Mutants of a minibinder on a DUF2283 domain-containing protein

The target is a DUF2283 domain-containing protein from Cyanophyceae. The surface covered by the binder is a strand face with a greasy centre: Leu4, Ile6, Leu15, Ile17, Leu35, Leu37 and Ile48. Glu32 and Arg50 add charge, and loops supply Asp2, Phe19, Ile45, the stretch from Asn52 to Leu58, and Phe68.

Target sequence: MDNLKIYHDQQAKTLTIWFDDPQKEFLVDEVEENLSLIKDQQGNIIGIERLNYLGTKLDASKVEFVDF

The binder has 84 residues. Helices 1 and 2 lie on this face, and the loop between them reaches the target's 52–58 loop.

Starting binder: SYVSLFSKEVVDSMKSVADIIIGTVLGDAEYIEESEVDRLAKLIVLIADSALKNKVKEKGLSSKLAKKALYEIIRSKLLEYLPQ

The two are predicted to dock like this:
């Protein structure tokens, strides 16, 4: 994985970050209100999803993909 | 400090991932309670470690030491969210 992929759906007010291939999604585990961990079949966290996100602190236009 | 065990490249990656994960976990919150700092730091470390695991493994770095360095970075950043 070369970088994080960040998706902000402004109509649905969701922010999704992928660390791995979304096709590996097996389980979505809500760990807090409006915050879920996306896990593969082995339990590895491959993404996170934030619901009810208005973008007042993390503006997608100001967030850069980081190659790490 | 555990951060000093890692190269600038690795530390910069940790900081960049930490910023993204912190912003996502906190969402639109401007402040957090002091009592929540360590709980949130542990959650964010778990997520950030998963985001970085292939890069850390490829460089032959200990996952345990990497988590400790991540915790130092993330906790320090979260303290900036305490009410002034």
């Amino acid at each position: 994985m070369d970088n994080l992929k960040i998706y902000h759906d402004q109509q649905a007010k969701t922010l999704t970050i992928w660390f791995d291939d979304p096709q590996k999604e097996f389980l979505v585990d809500e760990v807090e209100e409006n915050l879920s961990l996306i896990k593969d079949q082995q339990g590895n966290i491959i993404g996170i999803e934030r619901l009810n996100y208005l973008g007042t602190k993390l503006d997608a236009s100001k967030v850069e993909f980081v190659d790490f | 400090s555990y951060v000093s065990l890692f190269s600038k490249e690795v530390v910069d990656s940790m900081k960049s991932v930490a910023d993204i994960i912190i912003g996502t976990v906190l969402g639109d919150a401007e402040y957090i309670e002091e009592s929540e700092v360590d709980r949130l730091a542990k959650l964010i470390v778990l997520i950030a470690d998963s985001a970085l695991k292939n890069k850390v493994k490829e460089k032959g770095l200990s996952s345990k030491l990497a988590k400790k360095a991540l915790y130092e970075i993330i906790r320090s950043k979260l303290l900036e969210y305490l009410p002034q």

Every structure here is predicted, and the binding outcomes are labels drawn from interface scores on those predictions, not from measurements. A mutant replaces the running best only if its computed binding goes up; otherwise its substitutions are dropped.

1. Q: The first mutant changes serine 16 to proline, glycine 27 to alanine, leucine 40 to valine and alanine 51 to glutamate. In the starting binder, Ala51 packs against the target's Phe19, while Ser16, Gly27 and Leu40 make only marginal contacts. What happens to computed binding?
A: It goes down by a large margin, and the start stays the running best. The model no longer places the binder reliably, so there are no new contacts to read. Proline fits poorly inside a helix, which may contribute, but four substitutions came together.

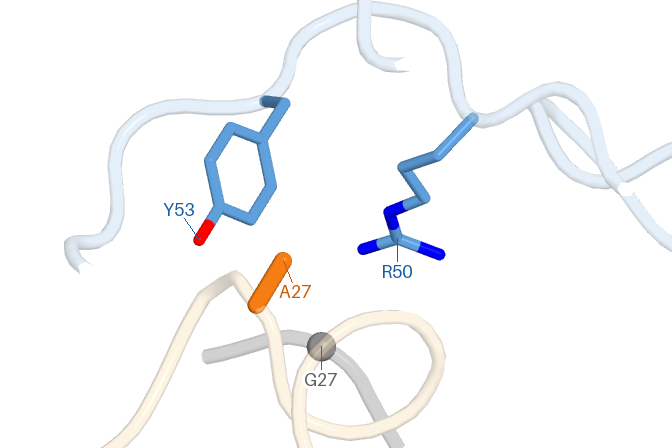
Glycine 27 to alanine in close-up, old side chain gray and new one orange, with the target's Arg50 and Tyr53 in blue. Here and below, any dashes link polar atoms that lie close in one sampled model; the text goes by what most predictions agree on, which may be fewer bonds.

2. Q: Leucine 40 becomes phenylalanine and isoleucine 47 becomes glutamine. Leu40 only grazes the target's Glu32; Ile47 sits in helix 2 against Phe19, Leu37 and Ile48. Does the mutant hold?
A: Computed binding goes down sharply, so neither substitution is kept. Again no dependable placement emerges. Glutamine is polar where the target is greasy, a likely part of the trouble, though Phe40 cannot be cleared.

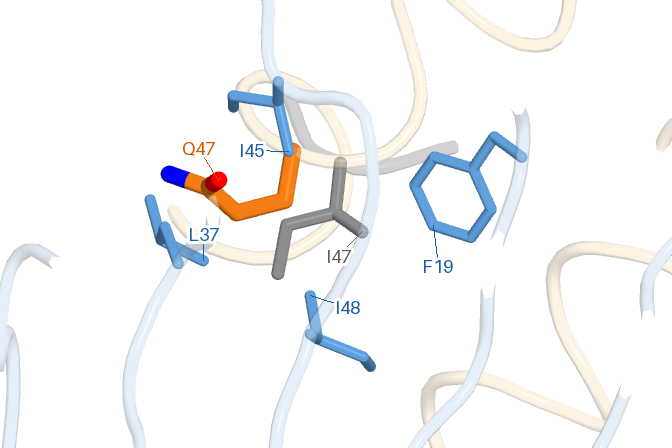
Isoleucine 47 to glutamine, laid onto the earlier design's pose, with the target's Phe19, Leu37, Ile45 and Ile48.

3. Q: This mutant carries threonine 24 to isoleucine, leucine 43 to isoleucine, leucine 52 to lysine and lysine 55 to serine. Thr24 touches the target's Leu15, Ile17 and Ile48; Leu52 and Lys55 both lie on Phe68; Leu43 lightly meets Glu32 and Leu35. Which way does it go?
A: Far down in computed binding, and the start remains the running best. The predicted interface is too uncertain to interpret. One plausible factor is Lys52, which puts a charge where greasy leucine met Phe68.

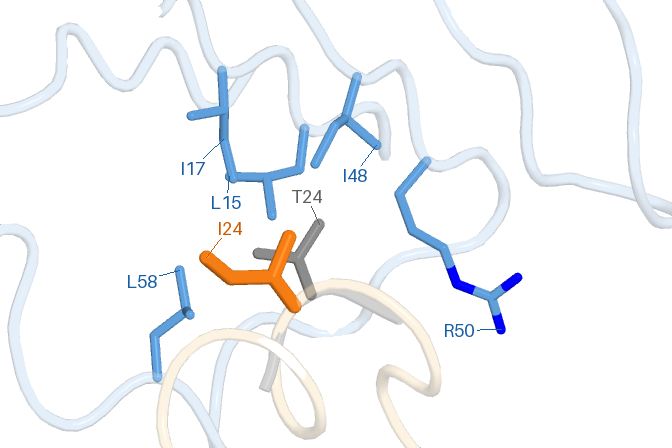
Threonine 24 to isoleucine, with the target's Leu15, Ile17, Ile48, Arg50 and Leu58.

4. Q: Aspartate 28 becomes phenylalanine and isoleucine 47 becomes tyrosine. Asp28, in the loop between the helices, hydrogen-bonds to the backbone of the target's Leu54, Gly55 and Thr56 and to the Thr56 side chain. Ile47 fills the spot by Phe19, Leu37 and Ile48. Can aromatic rings stand in?
A: Not by this prediction: computed binding goes down heavily, and both substitutions are dropped. No reliable pose is left. Phenylalanine's side chain cannot form Asp28's hydrogen bonds, which probably matters, but the pair was tested together.

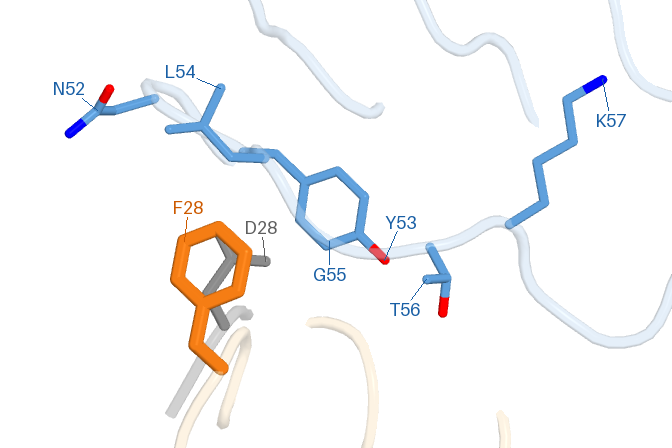
Aspartate 28 to phenylalanine, with the target's Asn52, Tyr53, Leu54, Gly55, Thr56 and Lys57.

5. Q: Now threonine 24 and lysine 53 both become asparagine. Thr24 lies against the target's Leu15, Ile17 and Ile48, and Lys53 hydrogen-bonds to Asn44. How much does this change?
A: A great deal: computed binding goes down by a large step, and the running best is unchanged. Yet Asn24 keeps all three greasy neighbours and adds a backbone hydrogen bond to Arg50, while Asn53 loses touch with the target. These contacts do not explain so large a drop; asparagine's greater polarity at 24 is only a possible cause.

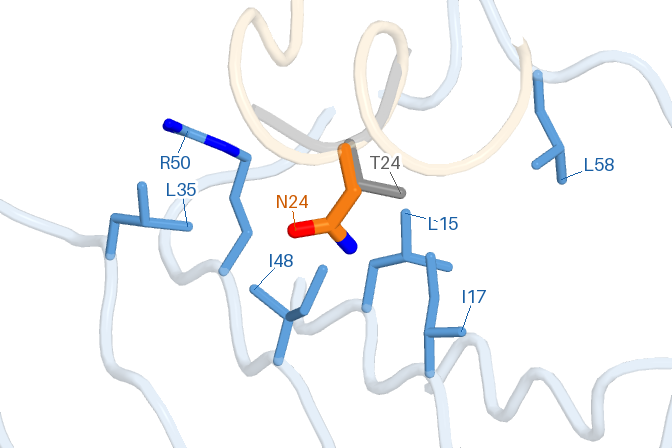
Threonine 24 to asparagine, with the target's Leu15, Ile17, Leu35, Ile48, Arg50 and Leu58.

6. Q: Serine 13 becomes isoleucine and serine 50 becomes valine. Ser13 rests on the target's Phe68, and Ser50 on Ile45. Do greasier side chains help?
A: Computed binding goes down, clearly though less drastically, and the start stays in place. Val50 still meets Ile45, but Ile13 gives up Phe68 for a faint touch on Met1, and Ile20 loses Leu4. The bulk of Ile13 may disturb this edge.

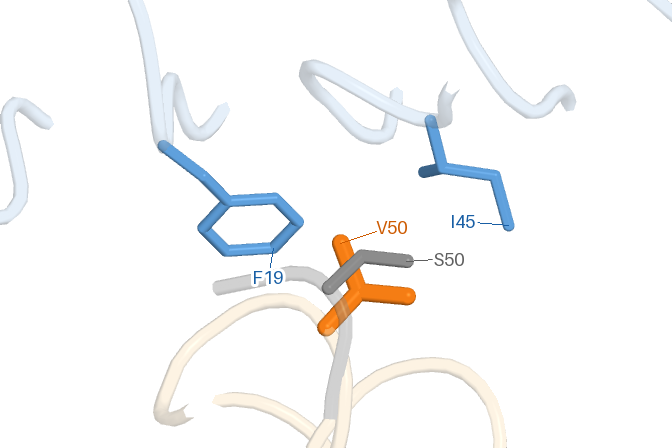
Serine 50 to valine, with the target's Phe19 and Ile45.

7. Q: Aspartate 28 becomes glutamate, keeping its charge, and leucine 43 becomes phenylalanine. Asp28 holds the target's 54–56 loop through hydrogen bonds; Leu43 lightly touches Glu32 and Leu35. Is charge enough at 28?
A: Computed binding goes down, and the substitutions are not carried forward. Phe43 gains contact with Val31, Leu35 and Leu37, but Glu28 keeps only the hydrogen bond to the backbone of Leu54. The longer side chain probably suits this loop less well.

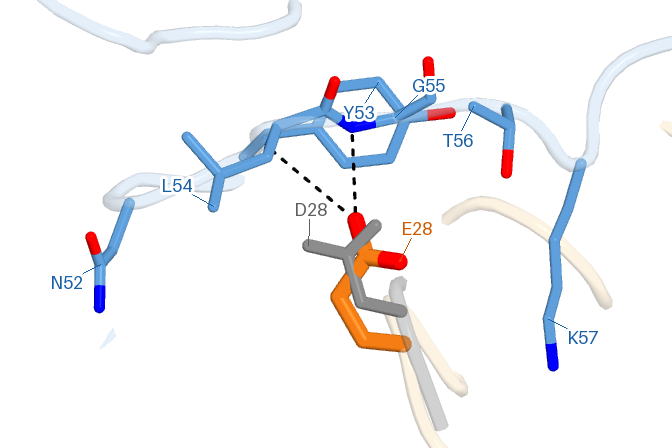
Aspartate 28 to glutamate, with the target's Asn52, Tyr53, Leu54, Gly55, Thr56 and Lys57.

8. Q: Serine 16 becomes glutamate, isoleucine 44 threonine, serine 50 alanine and lysine 64 glutamate. Ser50 packs on the target's Ile45, Ser16 just reaches Val66, and Ile44 and Lys64 touch nothing on the target. What is the effect?
A: Computed binding goes up, and this mutant becomes the running best with all four substitutions. Ala50 now meets Phe19 as well as Ile45, and Thr24 gains a backbone hydrogen bond to Arg50, though Lys55 loses Phe68. Alanine, less polar than serine, plausibly suits these greasy neighbours, but no single change can be credited.

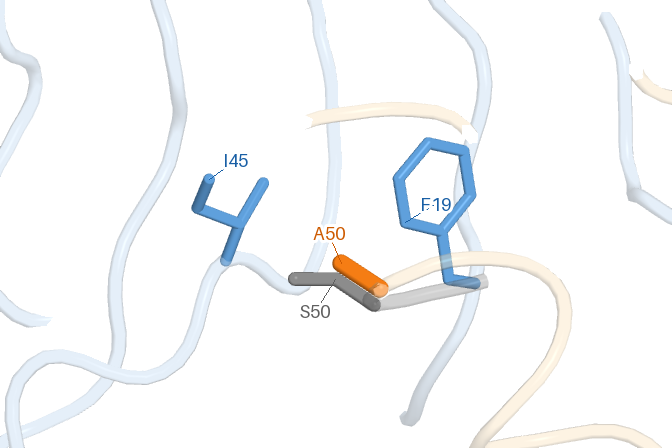
Serine 50 to alanine, with the target's Phe19 and Ile45.

9. Q: On the new running best, isoleucine 20 becomes leucine, leucine 46 alanine, alanine 51 leucine and asparagine 54 tyrosine. Ile20 packs on the target's Leu4 and Ile6, Leu46 on Ile45, and Ala51 on Phe19, which Asn54 barely reaches. Do the changes balance?
A: No, computed binding goes down, and mutant 8 stays the running best. Tyr54 gains Phe19 and a hydrogen bond to Asp20, and Leu51 adds Leu4. Against that, Ala46 nearly loses Ile45 and Ile21 loses Phe19. Alanine's smaller greasy surface at 46 is one likely cost.

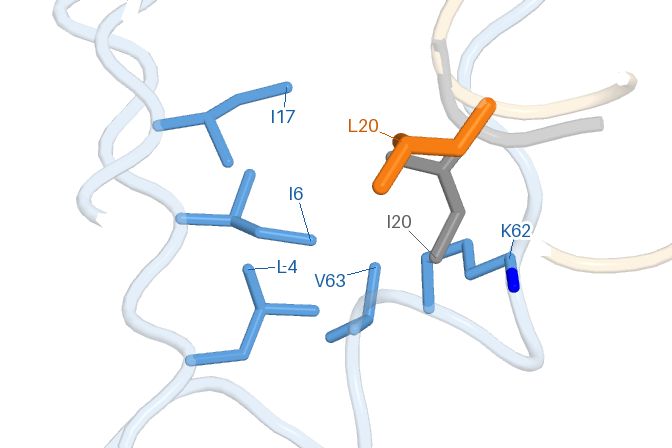
Isoleucine 20 to leucine, with the target's Leu4, Ile6, Ile17, Lys62 and Val63.

10. Q: Leucine 5 becomes asparagine and lysine 15 becomes threonine. Neither old residue has a steady contact with the target. Does anything move?
A: Hardly: computed binding stays about level, and the running best is kept as it was. The new residues do not settle on the target either, which fits the flat result.

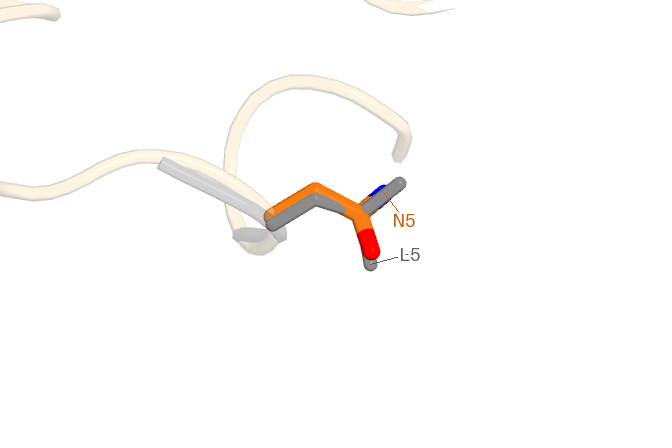
Leucine 5 to asparagine, with no target residue close enough to be drawn.

11. Q: Serine 13 becomes alanine and lysine 55 becomes tyrosine. In the running best Ser13 has no steady contact, and Lys55 merely brushes the target's Asp2. What does the pair do?
A: Computed binding goes up, so both substitutions are kept in a new running best. Tyr55 packs on Asp2 and Phe68 and makes a backbone hydrogen bond to Asp2; Ala13 only grazes Phe68. An aromatic ring beside Phe68 is a sensible explanation, though the two changes were not separated.

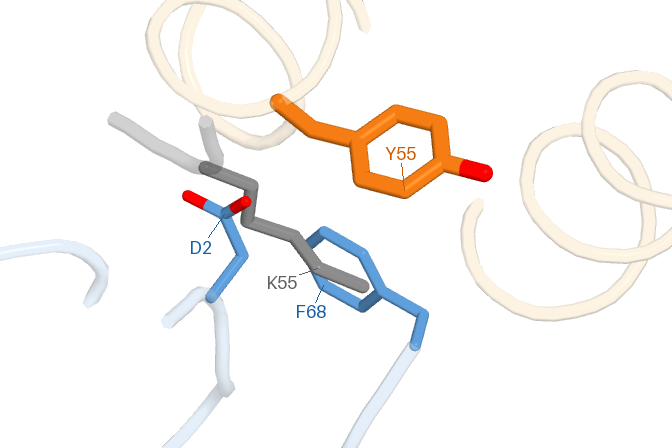
Lysine 55 to tyrosine, with the target's Asp2 and Phe68.

12. Q: Leucine 43 becomes phenylalanine, leucine 46 glutamine, alanine 51 proline and tyrosine 55 aspartate. Leu43 packs on the target's Glu32, Leu46 on Ile45, Ala51 on Phe19, and Tyr55 on Asp2 and Phe68. Where does this lead?
A: To a large fall in computed binding; mutant 11 remains the running best. Phe43 reaches Val31 and Leu35, and Pro51 adds Leu4, but Gln46 hardly meets Ile45 and Asp55 shifts to Met1. Val25, Asp28 and Ala50 each lose a contact too. Losing the aromatic ring at Phe68 may be part of the cost.

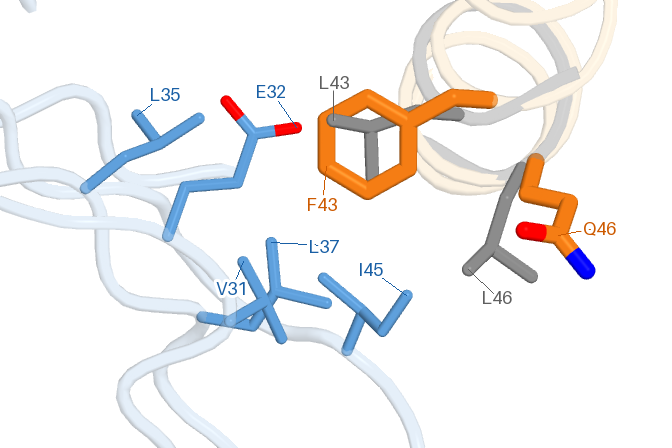
Leucine 43 to phenylalanine and leucine 46 to glutamine, with the target's Val31, Glu32, Leu35, Leu37 and Ile45.

13. Q: Alanine 13 becomes isoleucine and arginine 39 becomes methionine. Ala13 lightly touches the target's Phe68, while Arg39 forms a salt bridge with Glu32. Can methionine replace arginine?
A: The prediction says no: computed binding goes down severely, and neither substitution is retained. Met39 scarcely meets Glu32, Leu43 also loses that residue, and Ile13 finds no steady partner. Uncharged methionine cannot pair with Glu32, a probable but not isolated cause.

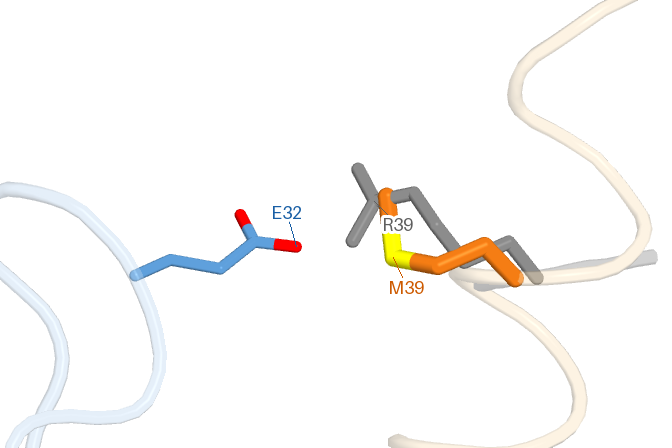
Arginine 39 to methionine, with the target's Glu32.

14. Q: Here leucine 43 becomes valine, isoleucine 47 leucine, alanine 50 glycine and tyrosine 55 phenylalanine. The old residues meet the target's Glu32; Phe19, Leu37 and Ile48; Phe19 and Ile45; and Asp2 and Phe68, respectively. Are such mild changes tolerated?
A: Together they are not. Computed binding goes far down, the running best stands, and the modelled placement cannot be trusted. Valine and glycine offer less greasy surface than the residues they replace, which may weaken the packing.

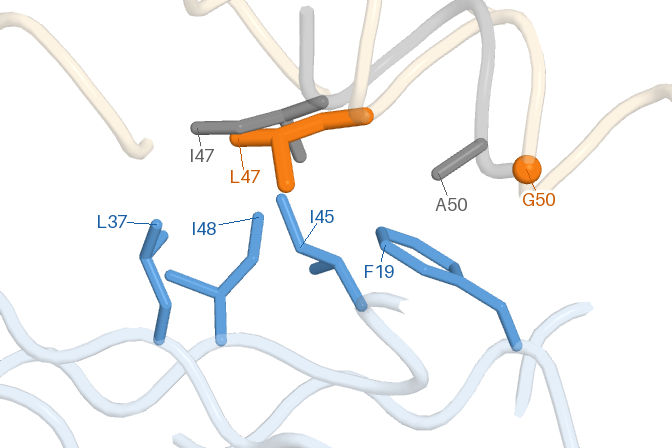
Isoleucine 47 to leucine and alanine 50 to glycine, with the target's Phe19, Leu37, Ile45 and Ile48.

15. Q: Aspartate 28 becomes threonine and leucine 40 becomes arginine. Asp28 hydrogen-bonds along the target's 54–56 loop and packs on Tyr53, Leu54 and Thr56; Leu40 barely reaches Glu32. Does a second arginine near Glu32 pay off?
A: Computed binding goes down, and the running best is retained. Arg40 does form a salt bridge with Glu32, but Thr28 keeps only its packing on Leu54, and Ile20 loses Leu4. Uncharged threonine seems a poor substitute for aspartate, and the added salt bridge does not make up the difference.

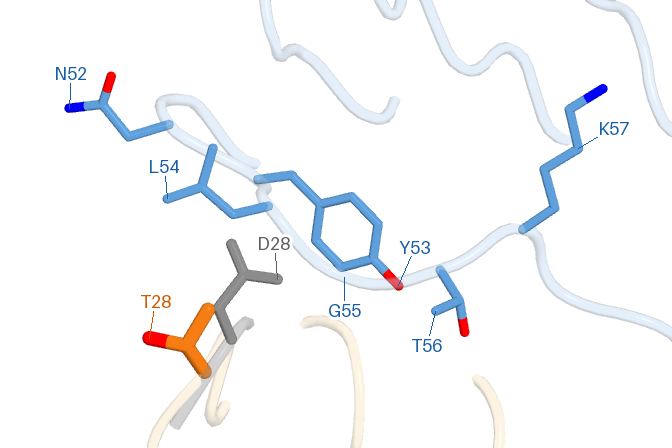
Aspartate 28 to threonine, with the target's Asn52, Tyr53, Leu54, Gly55, Thr56 and Lys57.

16. Q: Valine 17 becomes isoleucine and isoleucine 47 becomes leucine, all greasy residues. Val17 packs on the target's Phe68, and Ile47 on Phe19, Leu37 and Ile48. Is greasiness all that counts?
A: Apparently not, as computed binding goes down a long way and both substitutions are discarded. Ile17 trades Phe68 for Leu4, and Leu47 trades Phe19 for Ile45. Tyr55 gains Met1, but Ile20, Thr24 and Asp28 each lose a contact. Since polarity hardly changes, side-chain shape is the likelier issue.

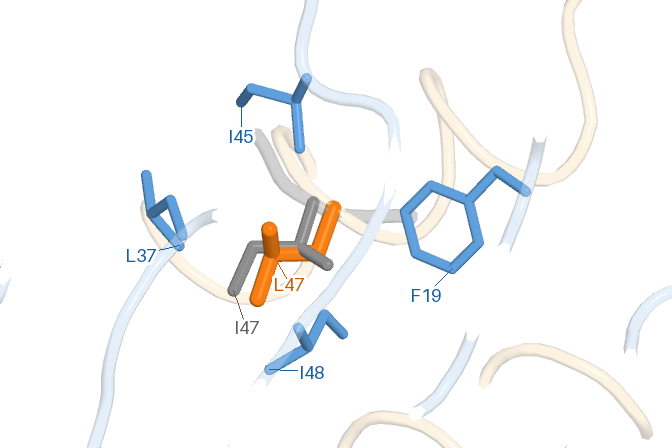
Isoleucine 47 to leucine, with the target's Phe19, Leu37, Ile45 and Ile48.

17. Q: Aspartate 28 becomes glutamine, isoleucine 47 asparagine, alanine 50 serine and tyrosine 55 isoleucine. The old residues hold the target's 54–56 loop, the Phe19, Leu37 and Ile48 spot, Phe19 with Ile45, and Asp2 with Phe68. What follows?
A: Computed binding goes down by a wide margin, leaving the running best untouched. No credible interface is predicted. Polar asparagine in the greasy spot at 47 is a reasonable suspect, one of four.

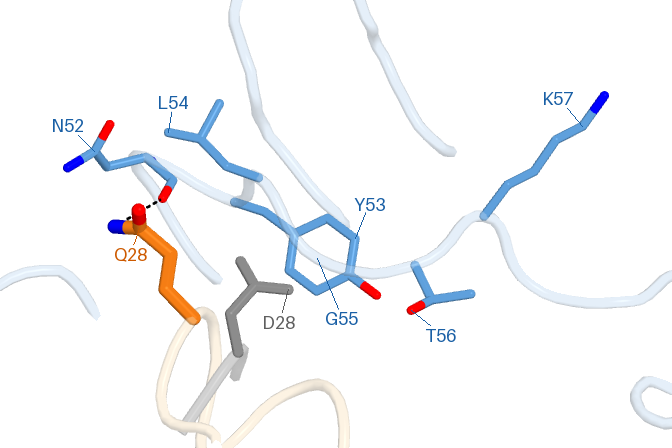
Aspartate 28 to glutamine, with the target's Asn52, Tyr53, Leu54, Gly55, Thr56 and Lys57.

The overall best is mutant 11, which carries the substitutions of mutants 8 and 11 and has higher computed binding than the start.

Final binder: SYVSLFSKEVVDAMKEVADIIIGTVLGDAEYIEESEVDRLAKLTVLIADAALKNYVKEKGLSSELAKKALYEIIRSKLLEYLPQ

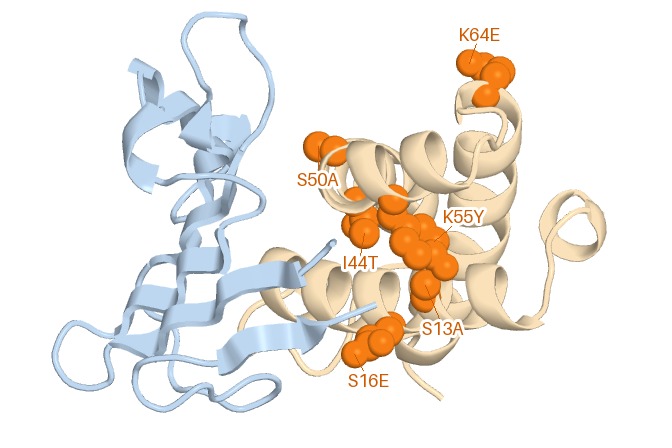
The whole final complex, target pale blue and binder pale orange, with the side chains that differ from the start as orange spheres.

What does this target want from a binder? The predictions favor a greasy core from helix 1, with Ile20, Ile21, Thr24 and Val25 over the strands, and Ile47 from helix 2 against the target's Phe19, Leu37 and Ile48. Every replacement tried at 47, whether polar, aromatic or leucine, came with a large drop, though always in company. Around it, Leu46 and Leu52 supply greasy contacts to Ile45 and Phe68, and small alanines suit positions 50 and 51.

At the rim, the predictions favor aspartate at 28 for the 54–56 loop: phenylalanine, glutamate, threonine and glutamine all accompanied losses. They also favor arginine at 39 to pair with Glu32, and tyrosine at 55 beside Asp2 and Phe68. What to avoid is polar or charged residues in the greasy centre, bulky isoleucine at 13, and proline within the helices. Most of these lessons come from combined substitutions, so each is a good hypothesis to test singly, and whether the final binder truly binds remains unknown.